Changing a minibinder's side chains against a Clostridium phage protein

The target, a Clostridium phage protein of the HK97 gp10 family: MAIEFSGFDELVNDLNNLGTIGNKIGRQAVEEGAKIVLEQQKKDAPRDVNDSNHGADKLDITEIKKYSKSGTVVGKVGISAENWEECKHLYFQNYGYELWKNGKMVNTHVGWIDDSFKKCKDKATEKMIEIAKQEIDKIL

The starting binder, 64 residues long: GMTLDEHYARFDEIMANQAAFRKSRDPDYLDGDEDREYLLAFEAAMDEAMDDFQAFLREERAAA

The two are predicted to dock like this:
Amino acid sequence: MAIEFSGFDELVNDLNNLGTIGNKIGRQAVEEGAKIVLEQQKKDAPRDVNDSNHGADKLDITEIKKYSKSGTVVGKVGISAENWEECKHLYFQNYGYELWKNGKMVNTHVGWIDDSFKKCKDKATEKMIEIAKQEIDKIL
Amino acid sequence: GMTLDEHYARFDEIMANQAAFRKSRDPDYLDGDEDREYLLAFEAAMDEAMDDFQAFLREERAAA
Repeated sequence: MAIEFSGFDELVNDLNNLGTIGNKIGRQAVEEGAKIVLEQQKKDAPRDVNDSNHGADKLDITEIKKYSKSGTVVGKVGISAENWEECKHLYFQNYGYELWKNGKMVNTHVGWIDDSFKKCKDKATEKMIEIAKQEIDKIL
Repeated sequence: GMTLDEHYARFDEIMANQAAFRKSRDPDYLDGDEDREYLLAFEAAMDEAMDDFQAFLREERAAA
């Protein structure tokens, strides 16, 4: 439904030791990475003229949260529960479905969510690490 | 078996339950075990619903 990812295991302890400032840095870094993932999803999501609602425009960064115990920051990008009605066609297109009236299989978009993430995963990870290191350096 | 509309309603119900759960939780923090268990259960429910939906679609295609 959505791509879930965590920022950077190597820096989690360093950020935890920085307290509230570390929490801010971690969330900022994951948000910047999530923007890269969202931008790629909007490029790759189905958005043909036969969908008057353009569900791709409702893709969003749906969550940025921190695990209280480990300090790991998690981002989620994709279809939110709030936008499900407007986006749910994108979910079904990811798995393929047959148009029931015509018997025609619609599978040209199968796997688009994972394929989109594969295109940007390294760039998003690199960006998150870059931002975290830059912000930590500012306070040392 | 389930009709097409019942399959769509199943997905709608799973998403509504997730929305209600998330609204009850801390907006900034994950509480660990409870949040993890719910997220796993949500993913399993969506996967099971999709497996059943795909089986329904294969049966409809075979009948055509």

The binder's two helices lay across an aromatic patch of the target formed by W84, Y91, F92, Y95 and Y97. The loop between them ran beside a charged target strand carrying E63, K65 and K66. All structures and binding changes described here were computed, not measured.

The first variant, L57A in the binder's second helix, was predicted to be tolerated. Alanine still touched target Y97, as leucine had, which suggests that a long side chain was unnecessary there. The starting design was kept.

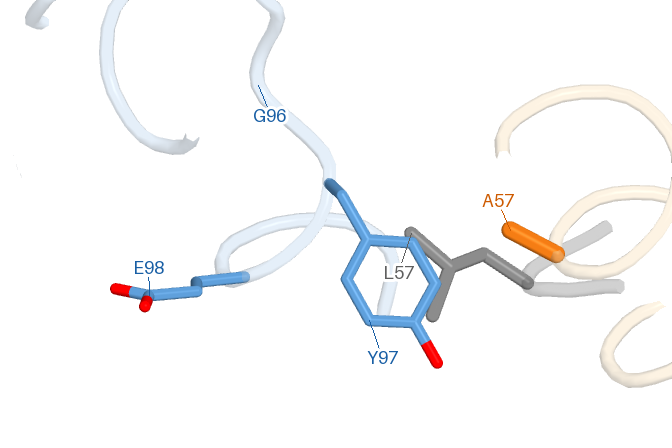
L57A beside target G96, Y97 and E98, with the old side chain gray, the new one orange and target residues blue. Each close-up shows one of several predicted models, with close polar atoms joined by dashes; the text follows the consensus of the predictions, so the two can differ.

D28E, in the binder's loop, was expected to leave binding about the same. The residue lost its backbone hydrogen bond to target K66, but binder G32 formed one instead. The loop seemed to trade one attachment for another, and the change was not adopted.

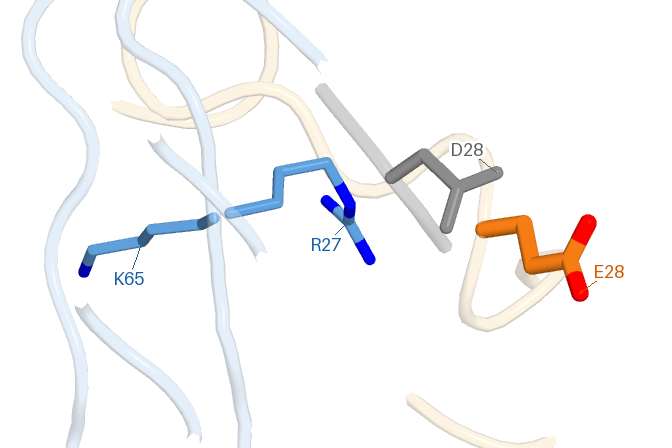
D28E with target R27 and K65.

Another loop change, D26G, left the modelled interaction similar in strength. A backbone hydrogen bond to target K65 disappeared, as did loop contacts with target K66, while binder A19 met target A81. That particular loop arrangement was apparently dispensable. The starting design remained the best.

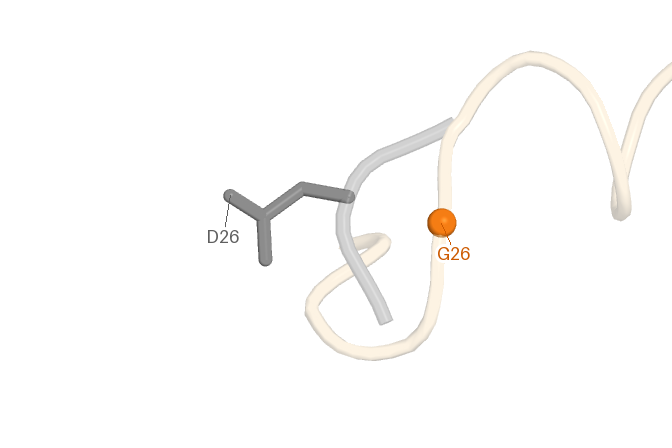
D26G, with the old binder laid onto the new pose and no target residue close enough to draw.

F11Y/M15L/D28Y was predicted to bind more weakly and was dropped. In the binder's first helix, F11 had rested against target Y91 and F92, and M15 against target A81 and W84; binder D28 had bonded to the backbone of target K66. The variant could not be placed reliably. Burying a tyrosine hydroxyl may have been costly, but no single change could be blamed.

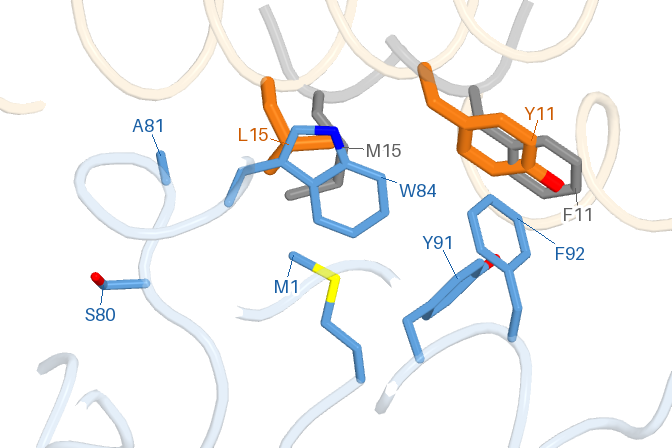
F11Y and M15L near target A81, W84, Y91 and F92.

M46W, in the second helix, was predicted to weaken binding greatly. Methionine had lain against target Y91, whereas the tryptophan variant had no dependable bound arrangement. A rigid double ring probably could not fit where a slender, flexible chain had, and methionine stayed.

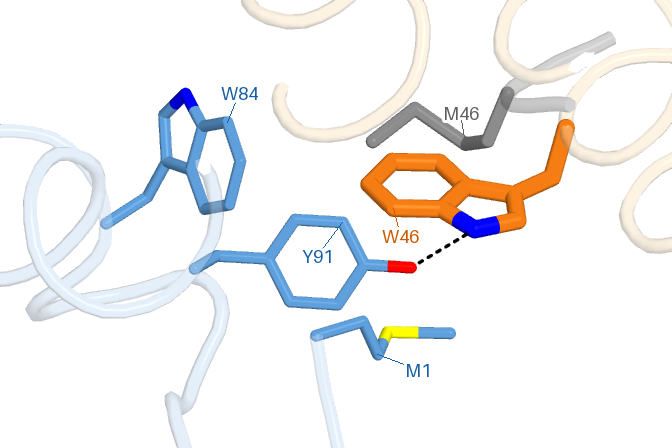
M46W with target M1, W84 and Y91.

With D12W in the first helix, predicted binding hardly moved. Aspartate had made a hydrogen bond to target W84 and a salt bridge to target K88, but sat near the like charge of target E85. Tryptophan simply leaned on target W84. Nonpolar contact and relief from repulsion may have offset the lost bonds. The change was not kept.

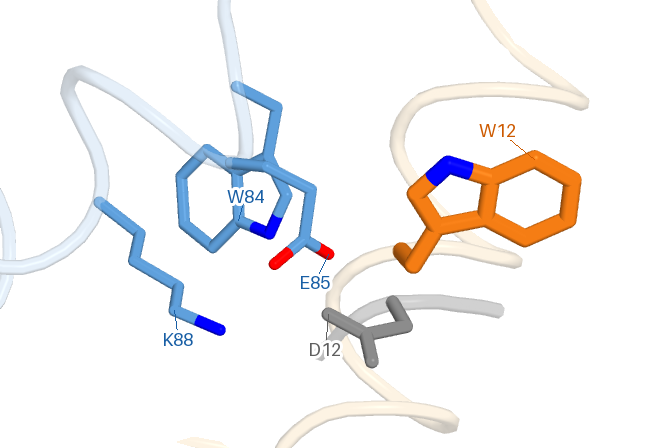
D12W with target W84, E85 and K88.

F11I/Y29I/Q54R was expected to be a much weaker binder and was discarded. It removed the aromatic rings that had met target Y91 and F92 (binder F11) and target K66 (binder Y29), along with the glutamine bonded to the backbone of target Y95 and G96. With no trustworthy model of the complex, the effects could not be separated.

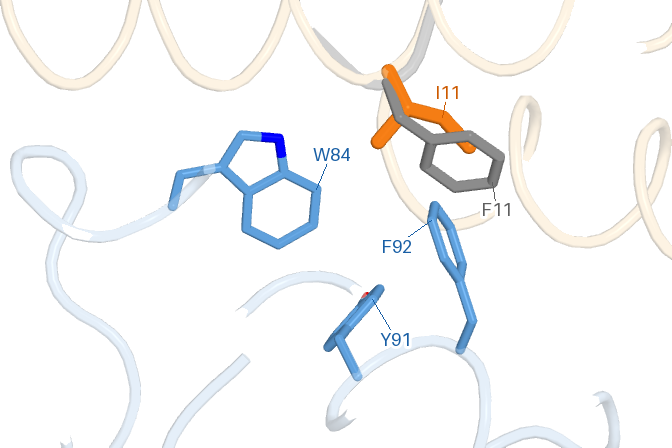
F11I near target W84, Y91 and F92.

L39E, in the second helix, was predicted to strengthen binding. Leucine had only grazed target K76, while glutamate formed salt bridges with target K65 and K76, which apparently outweighed its closeness to the negative target E63. Binder R25 also paired with that E63, and some loop contacts were lost. This became the best design so far.

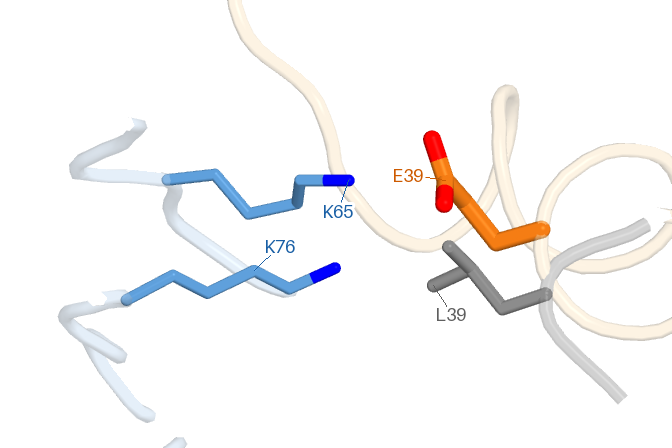
L39E with target K65 and K76.

Added to that design, M15I/R22Y/R36Y was predicted to be neutral and was not retained. Isoleucine kept methionine's contacts with target M1, A81 and W84. Binder Y22 gave up arginine's salt bridges to target E63 and E82 and merely brushed the surface, while position 36 made no lasting contact before or after. The contacts did not explain why losing the bridges cost so little.

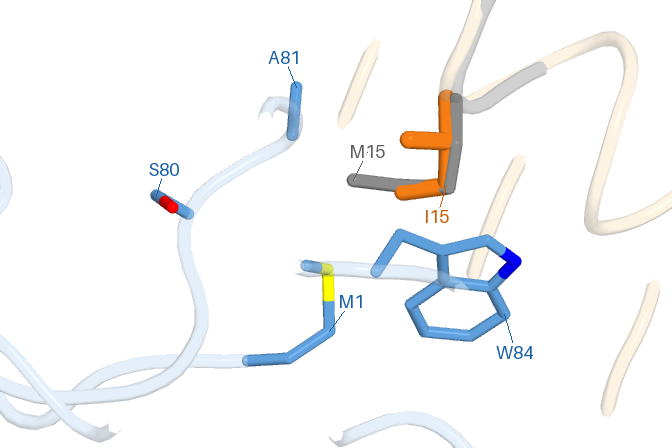
M15I with target M1, S80, A81 and W84.

Y8F, in the first helix, was expected to bind about as tightly as the best design so far. The ring stayed against target F92 and also reached target Y97, so the hydroxyl seemed unimportant. Tyrosine was retained.

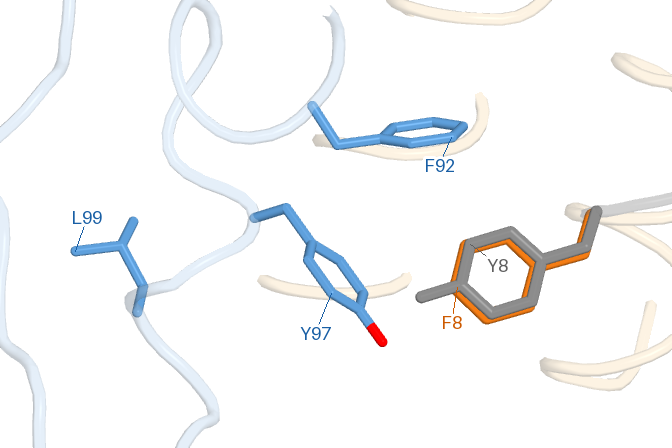
Y8F with target F92, Y97 and L99.

D12V/F53S/A64W was predicted to be severely damaging and was rejected. Binder D12 had bonded to target W84 and K88, binder F53 had touched target F92, and the binder's last residue, A64, had touched target W100. No convincing complex emerged. Since position 12 had already accepted tryptophan, replacing the ring at 53 with a small polar group was a plausible cause, though an unproven one.

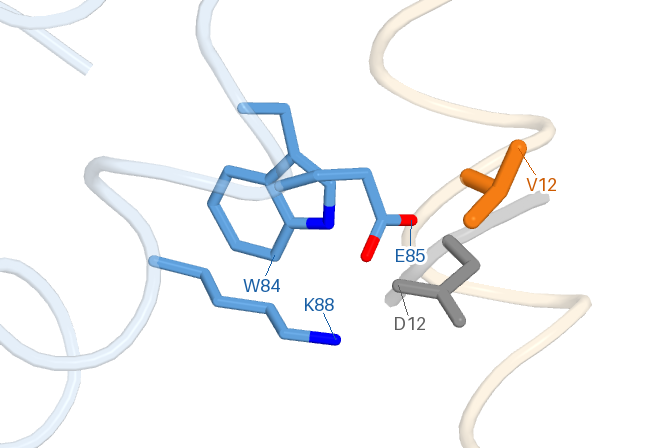
D12V near target W84, E85 and K88.

With A19L in the first helix, the modelled interaction got stronger. Alanine had scarcely reached target A81, whereas leucine settled against both A81 and E82 of the target. The longer nonpolar side chain probably filled space left empty. A19L joined L39E in the best design so far.

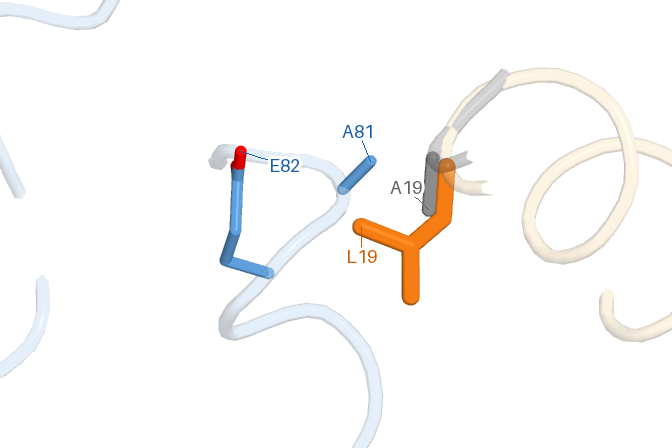
A19L with target A81 and E82.

Y8F/L30D/F53M was predicted to make little difference to binding and was set aside. Binder F8 again reached target Y97. In the loop, L30 had by now only a glancing contact with target K65 and K66, and aspartate formed a salt bridge with target R27 instead. Methionine at 53 preserved the contacts with target F92 and Y97, suggesting that a flexible nonpolar chain could stand in for the ring.

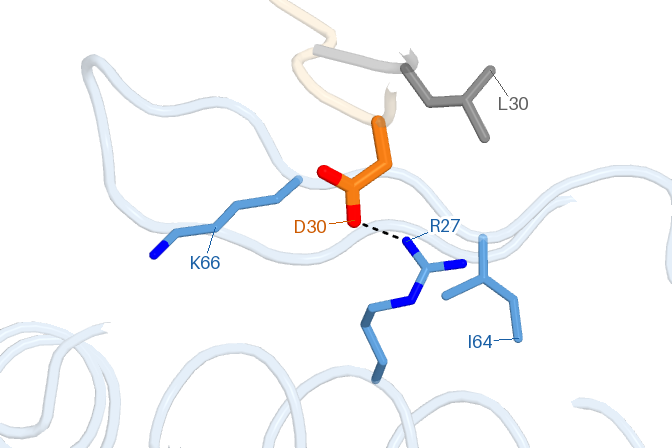
L30D with target R27, I64 and K66.

G32M/M50F/F53W was predicted to bind far more weakly and was not carried forward. Binder M32 kept glycine's backbone bond to target K66 and added contact along that strand. Binder M50 had nestled among target Y91, F92 and Y95, but phenylalanine reached only Y95. Binder W53 still met target F92 and Y97, and added G96. Larger rings may have spoiled the fit to the aromatic patch, although no change was tested alone.

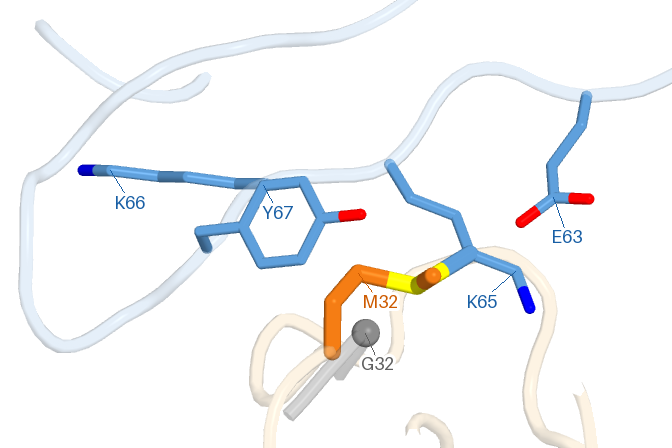
G32M with target E63, K65, K66 and Y67.

Y29D/L30F/E39N was predicted to bind more tightly. Where leucine had skimmed the strand, binder F30 sat among target N23, R27, I64, K65, K66 and V73 and made a backbone hydrogen bond with K66. A ring suits such a site, because the carbon stems of lysine and arginine extend the nonpolar surface of isoleucine and valine. Binder position 29, previously unengaged, gained a backbone bond to target K65. Binder N39 lost glutamate's salt bridges and a hydrogen bond to target Y67, but bonded to target E63, removing a like-charge pairing. The credit could not be divided, and all three changes entered the best design so far.

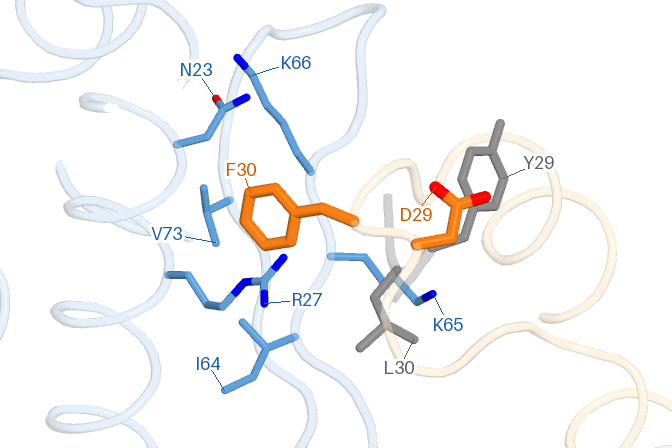
L30F and Y29D with target N23, R27, I64, K65, K66 and V73, the old binder laid onto the new pose.

D33E, at the start of the second helix, left predicted binding essentially unchanged and was not adopted. Aspartate had bonded to both the side chain and the backbone of target S68. The longer glutamate kept the backbone bond and extended to target K69, seemingly an even exchange.

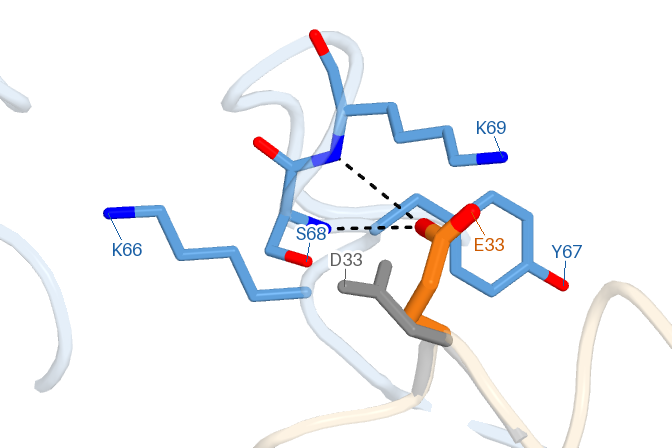
D33E with target K66, Y67, S68 and K69.

The best design overall carried A19L/Y29D/L30F/L39N and was expected to be a much stronger binder than the start, with a confidently modelled interface.

Its sequence: GMTLDEHYARFDEIMANQLAFRKSRDPDDFDGDEDREYNLAFEAAMDEAMDDFQAFLREERAAA

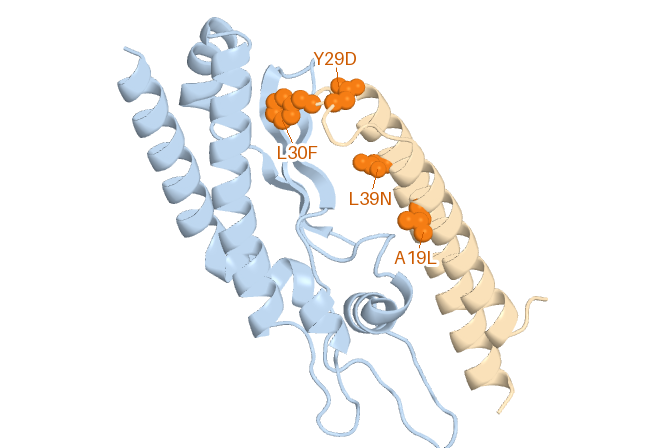
The final complex, with the target pale blue, the binder pale orange and side chains that differ from the start as orange spheres.

For this target, the predictions favored covering the aromatic patch with well-fitted nonpolar side chains at binder positions 8, 11, 15, 46, 50 and 53, and extending that surface with leucine at 19. Along the charged strand, they favored backbone hydrogen bonds from the loop, with phenylalanine at 30 accompanied by aspartate at 29 and asparagine at 39. Position 39 appeared to suit a polar side chain, whether glutamate paired with the target's lysines or asparagine bonded to its E63. The clearest thing to avoid was tryptophan at 46. Replacing binder F11, putting phenylalanine at 50, or putting serine or tryptophan at 53 also accompanied weaker predicted binding, though only in combination with other changes.